The binder covers a surface where a helix lies beside the exposed edge of a β-strand, offering both side chains to pack against and backbone to pair with. This surface belongs to a putative redox protein from Cytophagales, annotated as a regulator of disulfide bond formation. The binder is a nanobody, and each chain is numbered sequentially, without an antibody numbering scheme.

Target sequence: MIKVIYQGNLRTQATHINSQNQIITDAPKDNHGKGEAFSPTDLVCSSLASCQMTMMGILAQREGINLEGLEAYVEKIMIDNPRRIGRIKITYTCPETLLLSVKEHEKLHRAAMTCPVALSLHSDIIQEVEWETLHLKA

Starting nanobody: QVQLQESGGGLVQAGGSLRLSCAASGSDVSNGIMGWYRQAPGKQREFVAISLRNTISYAGSVKGRFTISRDNAKNTVYLQMNSLEPEDTAVYYCNVELGGIDYWGQGTQVTVSA

Predicted structure:
């Protein structure tokens, strides 16, 4: 269960009731907001990356792969008529200590592509996934 | 059950372009992960581009130069390769993963001369 409260000035607070963890959102400055926190559409983009990394993490635990230090850089690209997310670009960078076999990377990549958030987003949203610093085992 | 036929490979000069096609037969593959892999002599097969629904992914070495696309009505996946470099020389394989099963084409040779 999640509780969301409108706090005024285009700001909201979401509380995960079981853990009491909280998230603040602002409308972005280009939509008349404060722009001092994630926007709601930023959370959609962040959740896609988090979901992909979670699915990869589940596989990694099963396969004995240590994914600590894996980073994702996420770019939100908006379109108009109506205002909506048009494209989400996710770029993974692997730390130098993360060495993957070709098969390990294939499995991780496929797990990320089939994550629940990826499958739930509107089909018009282009999801672009890149691996910029991939270190492969011999 | 699924059969894949690649076409469009060949010899091209650096800076040139090629378009690869992969036609699938035997089953509708529109719900599968479809993509392209390549293998240069003496190297392991590497990922080039894959697509599932509205999700697309490229290897860093081809980003901005290659474009994957799908025509589900023709049961076909494409790879548009622009600004080709000698390092792109390889056999390019079409792959479909459907229902947990991998299907592979026989490959098409792409050779980029300096």
């Amino acid at each position: 269960m999640i509780k969301v409260i409108y706090q005024g000035n285009l700001r909201t607070q979401a509380t995960h009731i079981n853990s009491q963890n909280q998230i603040i959102t602002d409308a972005p400055k280009d939509n008349h907001g404060k722009g001092e926190a994630f926007s709601p559409t930023d959370l959609v983009c962040s959740s896609l990356a988090s979901c992909q990394m979670t699915m990869m993490g589940i596989l990694a635990q099963r396969e004995g792969i240590n994914l600590e230090g894996l980073e994702a850089y996420v770019e939100k690209i908006m379109i108009d008529n109506p205002r909506r997310i048009g494209r989400i670009k996710i770029t993974y960078t692997c730390p130098e200590t993360l060495l993957l076999s070709v098969k390990e990377h294939e499995k991780l990549h496929r797990a990320a592509m089939t994550c629940p958030v990826a499958l739930s987003l509107h089909s018009d949203i282009i999801q672009e996934v890149e691996w910029e610093t991939l270190h492969l085992k011999a | 059950q699924v059969q894949l036929q690649e076409s469009g490979g060949g010899l091209v000069q650096a800076g040139g372009s090629l378009r690869l096609s992969c036609a699938a037969s035997g089953s509708d593959v529109s719900n599968g992960i479809m993509g392209w892999y390549r293998q240069a002599p003496g190297k392991q097969r590497e990922f080039v581009a894959i697509s599932l629904r509205n999700t697309i992914s490229y290897a860093g070495s081809v980003k901005g130069r290659f474009t994957i696309s799908r025509d589900n009505a023709k049961n076909t996946v494409y790879l548009q390769m622009n600004s080709l470099e000698p390092e792109d020389t390889a056999v390019y394989y079409c792959n479909v993963e459907l229902g947990g099963i991998d299907y592979w084409g026989q490959g098409t040779q792409v050779t980029v001369s300096a």

At the outset, the nanobody's CDR2 pairs with the target's strand at Gln127 and Val129 and reaches across to His109 and Met113 on the helix. CDR1 and CDR3 meet the target's Arg110, while the framework forms salt bridges to its Glu106 and Glu130. All structures and binding outcomes here come from computation, not experiment.

## Mutant L52S

Against the target, L52S makes for an essentially unchanged binder in the prediction. In CDR2, Leu52 rests against the target's Met113 and Thr114, whereas serine reaches only Met113. Elsewhere, the binder's Ser57 gains contact with Met113 and its Glu97 leaves the target's Arg110. Leucine's extra reach appears dispensable here, but the mutation is not kept.

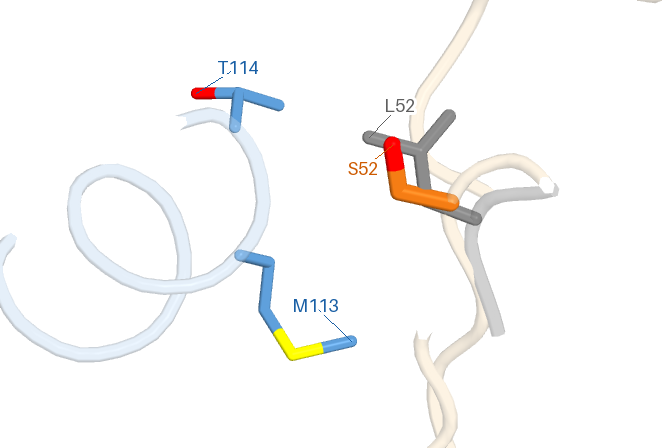
L52S beside Met113 and Thr114, with the old side chain in gray, the new one in orange and target residues in blue. Here and below, any dashes link polar atoms that lie close in one sampled model; the discussion ignores those that don't recur across predictions.

## Mutant N95Q

Mutant N95Q, assessed against the target, shows a predicted loss in affinity. Asn95 in CDR3 hydrogen-bonds to the target's Arg110. Glutamine carries the same amide on a longer arm and may fit less well, but the mutant has no reliable pose to confirm this. Asparagine stays.

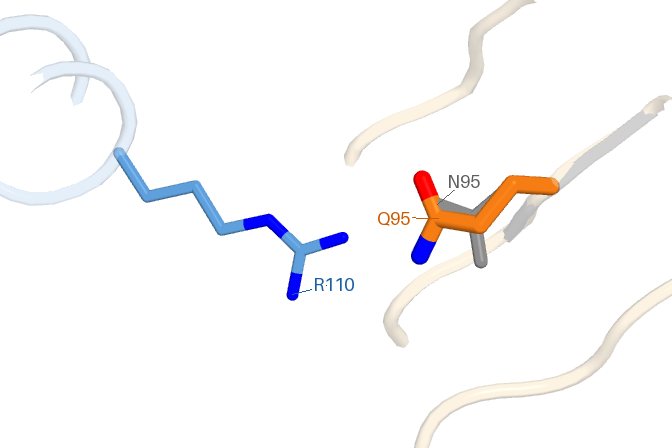
N95Q laid onto the earlier design's pose, next to the target's Arg110.

## Mutant N54I

The computed affinity of N54I comes out behind that of the working design. Asn54 in CDR2 touches the target's Ser123 and Ile125, hydrogen-bonds to the backbone of His122 and Ile125, and pairs its own backbone with Gln127. The mutant's placement is uncertain, but an isoleucine side chain cannot form hydrogen bonds, which plausibly explains the loss.

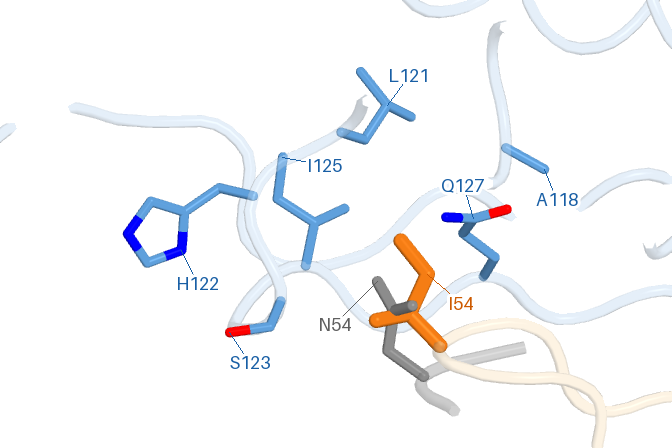
N54I overlaid on the earlier pose, near the target's His122, Ser123, Ile125 and Gln127.

## Mutant T55V

T55V pushes predicted binding upward. Thr55 in CDR2 lies against the target's Met113 and Gln127 and hydrogen-bonds to the latter. Valine, with a methyl in place of the hydroxyl, keeps the packing without that bond, and the binder's Asn54 also loses its bond to the target's His122. A nonpolar neighbour for methionine seems to outweigh these losses. T55V enters the working design.

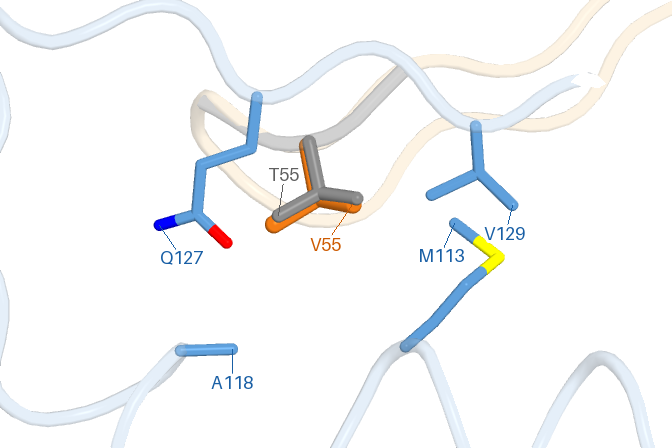
T55V among the target's Met113, Ala118, Gln127 and Val129.

## Mutant I50W

In modelled binding, I50W underperforms the working design by a wide margin. Ile50 in CDR2 sits against the target's His109 and Met113. No dependable pose emerges for the tryptophan mutant, whose indole is probably too large for the space beside the helix.

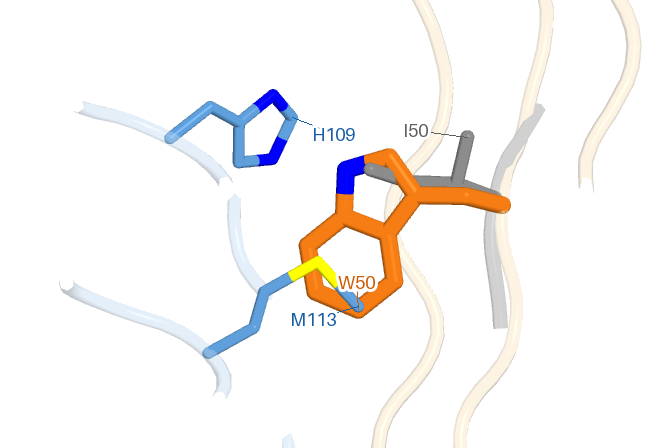
I50W superimposed on the earlier pose, with the target's His109 and Met113.

## Mutant I50Y

I50Y makes for a worse predicted binder. Tyrosine replaces the same aliphatic contact with the target's His109 and Met113, and again the complex cannot be placed with confidence. Together, the two mutants suggest that a large, rigid ring suits this site poorly. Isoleucine remains.

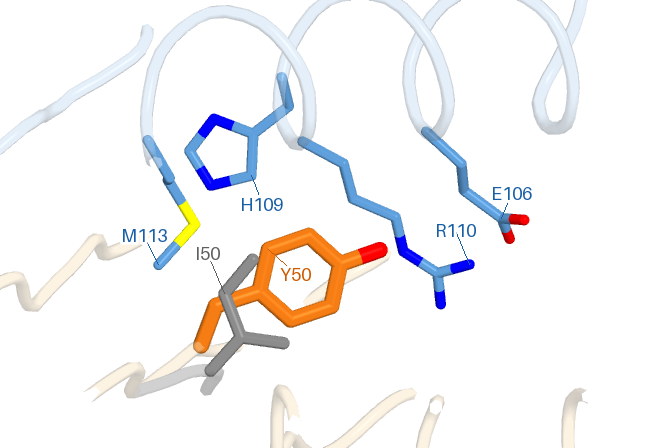
I50Y with the target's Glu106, His109, Arg110 and Met113.

## Mutant S57R

Mutant S57R shows a large loss in computed affinity. Ser57 in CDR2 links the target's helix and strand, hydrogen-bonding to His109 and to the backbone of Val129, which it also touches. Arginine yields no trustworthy pose. Its long, charged side chain presumably cannot reproduce these close-range bonds.

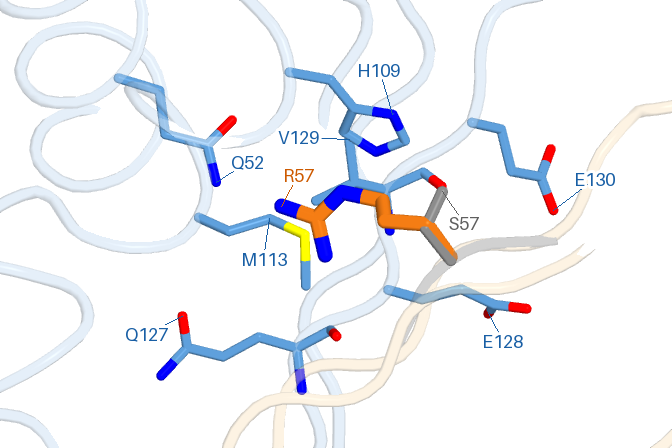
S57R laid onto the earlier pose, near the target's His109, Met113 and Val129.

## Mutant N54Q

The predicted affinity of N54Q comes out behind that of the working design. There, Asn54 touches the target's Ser123, bonds to the Ile125 backbone and pairs with Gln127. The mutant's contacts are uncertain, but because glutamine keeps the amide, the result suggests that reach matters as well as chemistry.

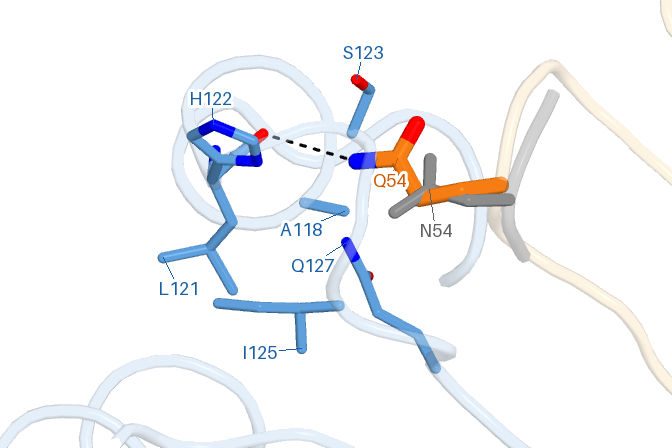
N54Q beside the target's His122, Ser123, Ile125 and Gln127.

## Mutant N54G

N54G pushes expected binding sharply downward, and no convincing pose is found. Glycine removes the side chain that meets the target's Ser123 and Ile125. It may also loosen the CDR2 backbone where pairing with the target's strand begins. Asn54 is retained.

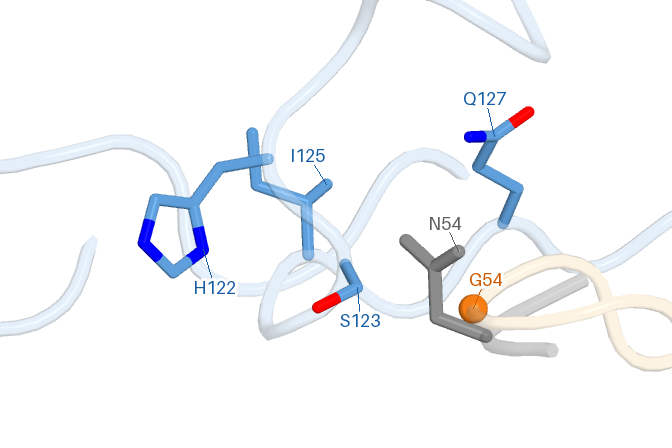
N54G with the target's His122, Ser123, Ile125 and Gln127.

## Mutant I50L

The modelled binding of I50L far outperforms that of the working design. Leucine contacts the target's His109 and Met113, just as isoleucine does. The binder's Ile33 now also reaches Met113, while its Ser57 loses the bond to the target's Val129 backbone. These changes hardly explain so large a gain, though moving the branch one carbon outward may improve the fit against the helix. I50L joins T55V in the working design.

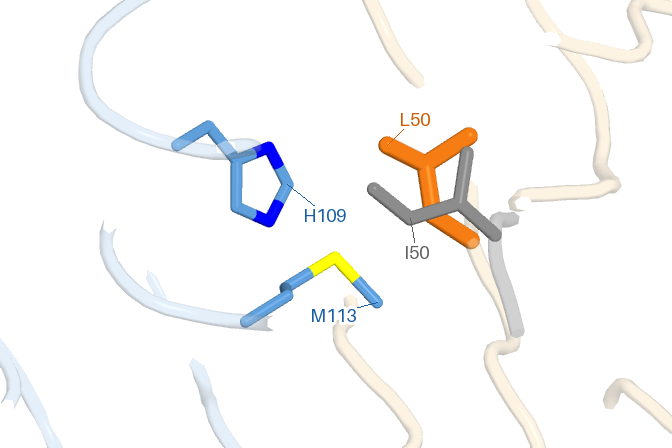
I50L against the target's His109 and Met113.

## Mutant I56Q

I56Q makes for a binder of about the same predicted strength. Ile56 in CDR2 leans on the target's Ile126 and Glu128 and pairs through its backbone with Gln127 and Val129. Glutamine gives up the packing but keeps the pairing, so the backbone appears to do most of the work. The mutation is not adopted.

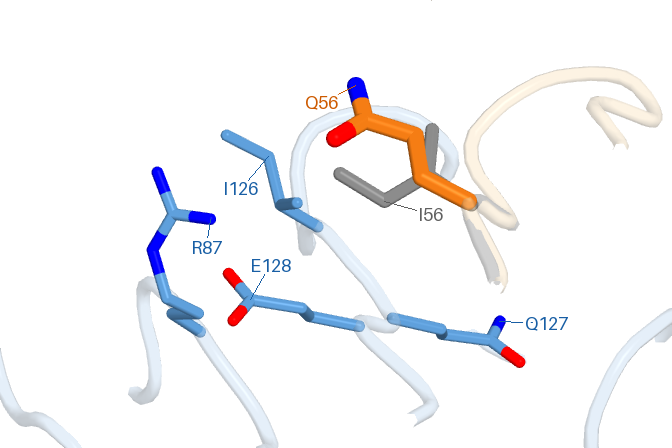
I56Q near the target's Arg87, Ile126, Gln127 and Glu128.

## Mutant Y58F

Mutant Y58F shows no appreciable change in computed affinity. At this CDR2 position, tyrosine and phenylalanine make the same backbone hydrogen bonds with the target's Val129 and Trp131. The ring's hydroxyl seems to contribute little, and tyrosine stays.

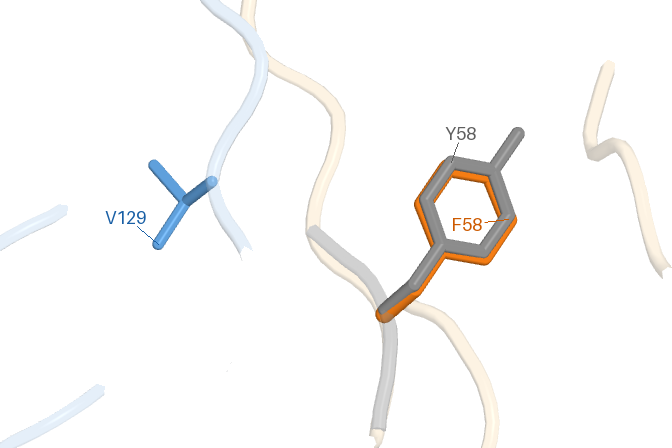
Y58F beside the target's Val129.

## Mutant S57V

The predicted affinity of S57V comes out far behind that of the working design. Ser57 touches the target's His109 and Val129 and hydrogen-bonds to the histidine, whereas valine trades His109 for Met113. The binder's Phe47 and Ile56 also lose packing, although its Tyr37 gains a bond to the target's Arg110 and its Tyr58 a contact with Glu128. The new contacts apparently cannot make up for the serine hydroxyl and the disturbed fit.

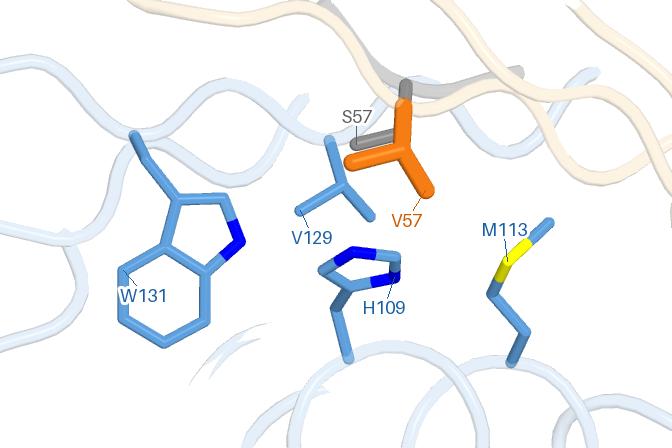
S57V among the target's His109, Met113, Val129 and Trp131.

## Mutant L50R

L50R drives modelled binding steeply downward. Leu50 provides compact, nonpolar contact with the target's His109 and Met113. The mutant has no credible pose, but arginine would probably crowd this site and bring positive charge close to the target's Arg110. Leucine is kept.

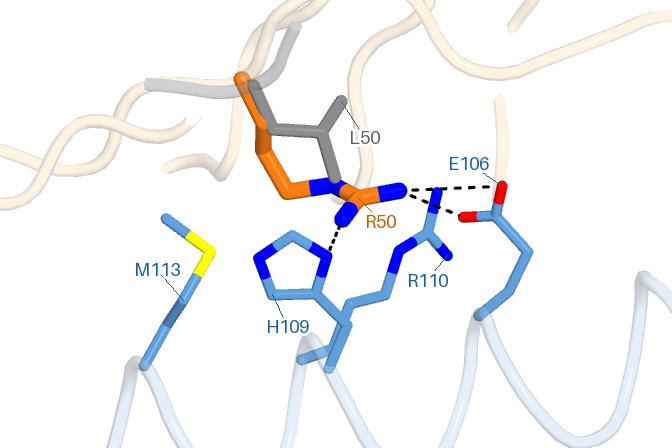
L50R with the target's Glu106, His109, Arg110 and Met113.

## Mutant S57A

In predicted binding, S57A greatly underperforms the working design. Alanine still touches the target's Val129 but loses both the contact and the hydrogen bond with His109. The only gain is contact between the binder's Asn54 and the target's Ile125. Since alanine is too small to crowd the site, the missing hydroxyl is the likeliest fault shared by all the replacements of Ser57.

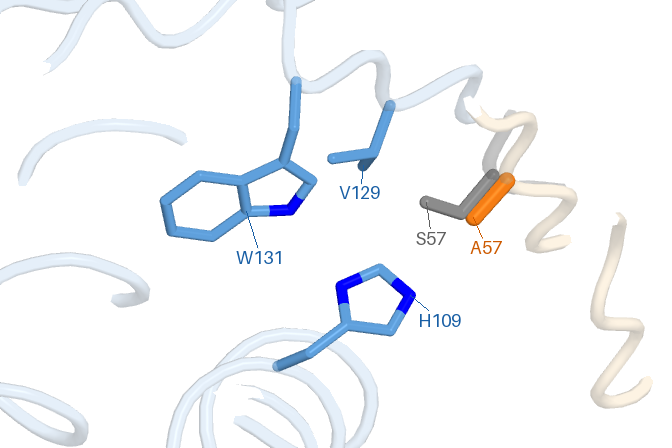
S57A near the target's His109, Val129 and Trp131.

## Mutant E97Y

Against the target, E97Y makes for a better predicted binder. Glu97 in CDR3 lies against the target's Arg110 without forming a salt bridge. Tyrosine keeps that contact, while the binder's Asn95 loses its hydrogen bond to the arginine. The ring may offer a broader surface or a cation–π interaction, though the contacts alone do not establish this. E97Y is carried forward.

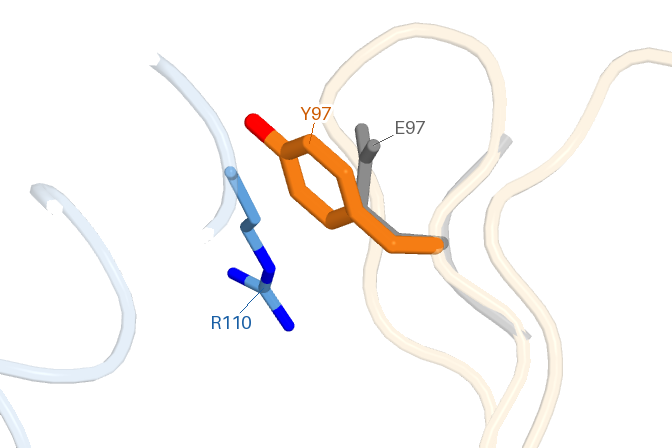
E97Y beside the target's Arg110.

## Mutant L52N

Mutant L52N shows a loss in expected affinity. Leu52 rests on the target's Met113, and asparagine instead hydrogen-bonds to that residue's backbone. The binder's Ile33 shifts from Met113 to Thr114, and its Phe47 leaves the target's Trp131. Its Ser57 moves its packing from His109 to Met113 and regains the bond to the Val129 backbone. Serine is tolerated at position 52 in the starting design, so this rearrangement is a likelier cause than polarity alone. Leucine stays.

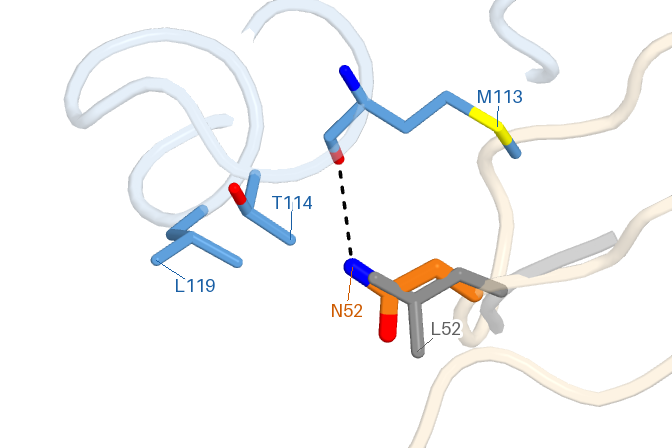
L52N with the target's Met113, Thr114 and Leu119.

## The resulting design

The best design combines I50L, T55V and E97Y. It is predicted to bind far better than the starting nanobody, and its interface is modelled with moderate confidence.

Final sequence: QVQLQESGGGLVQAGGSLRLSCAASGSDVSNGIMGWYRQAPGKQREFVALSLRNVISYAGSVKGRFTISRDNAKNTVYLQMNSLEPEDTAVYYCNVYLGGIDYWGQGTQVTVSA

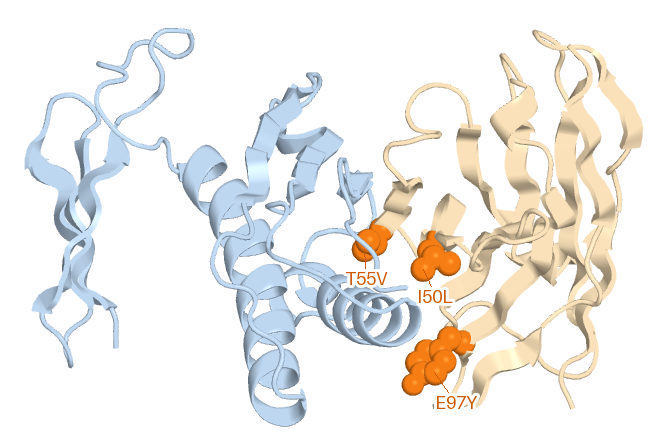
The final complex, with the target in pale blue, the binder in pale orange and the side chains that differ from the start as orange spheres.

## What the target asks of a binder

The predictions favor a CDR2 whose backbone pairs with the target's strand from Gln127 to Trp131 while its side chains fit closely against the helix. Near the target's Met113, they favor modest aliphatic residues: leucine at binder position 50 and valine at 55. Two small polar binder residues appear equally important, Asn54 for the target's loop backbone and Ser57 for its His109. At the target's Arg110, tyrosine is preferred to glutamate at binder position 97, alongside a salt bridge from the binder's Asp102.

Binder positions 56 and 58 seem to act mainly through their backbones and tolerate the replacements tried, while position 52 accepts serine more readily than asparagine. The predictions advise against large rings or arginine at 50, a longer amide at 95, and any replacement of Asn54 or Ser57 that gives up their short-range hydrogen bonds.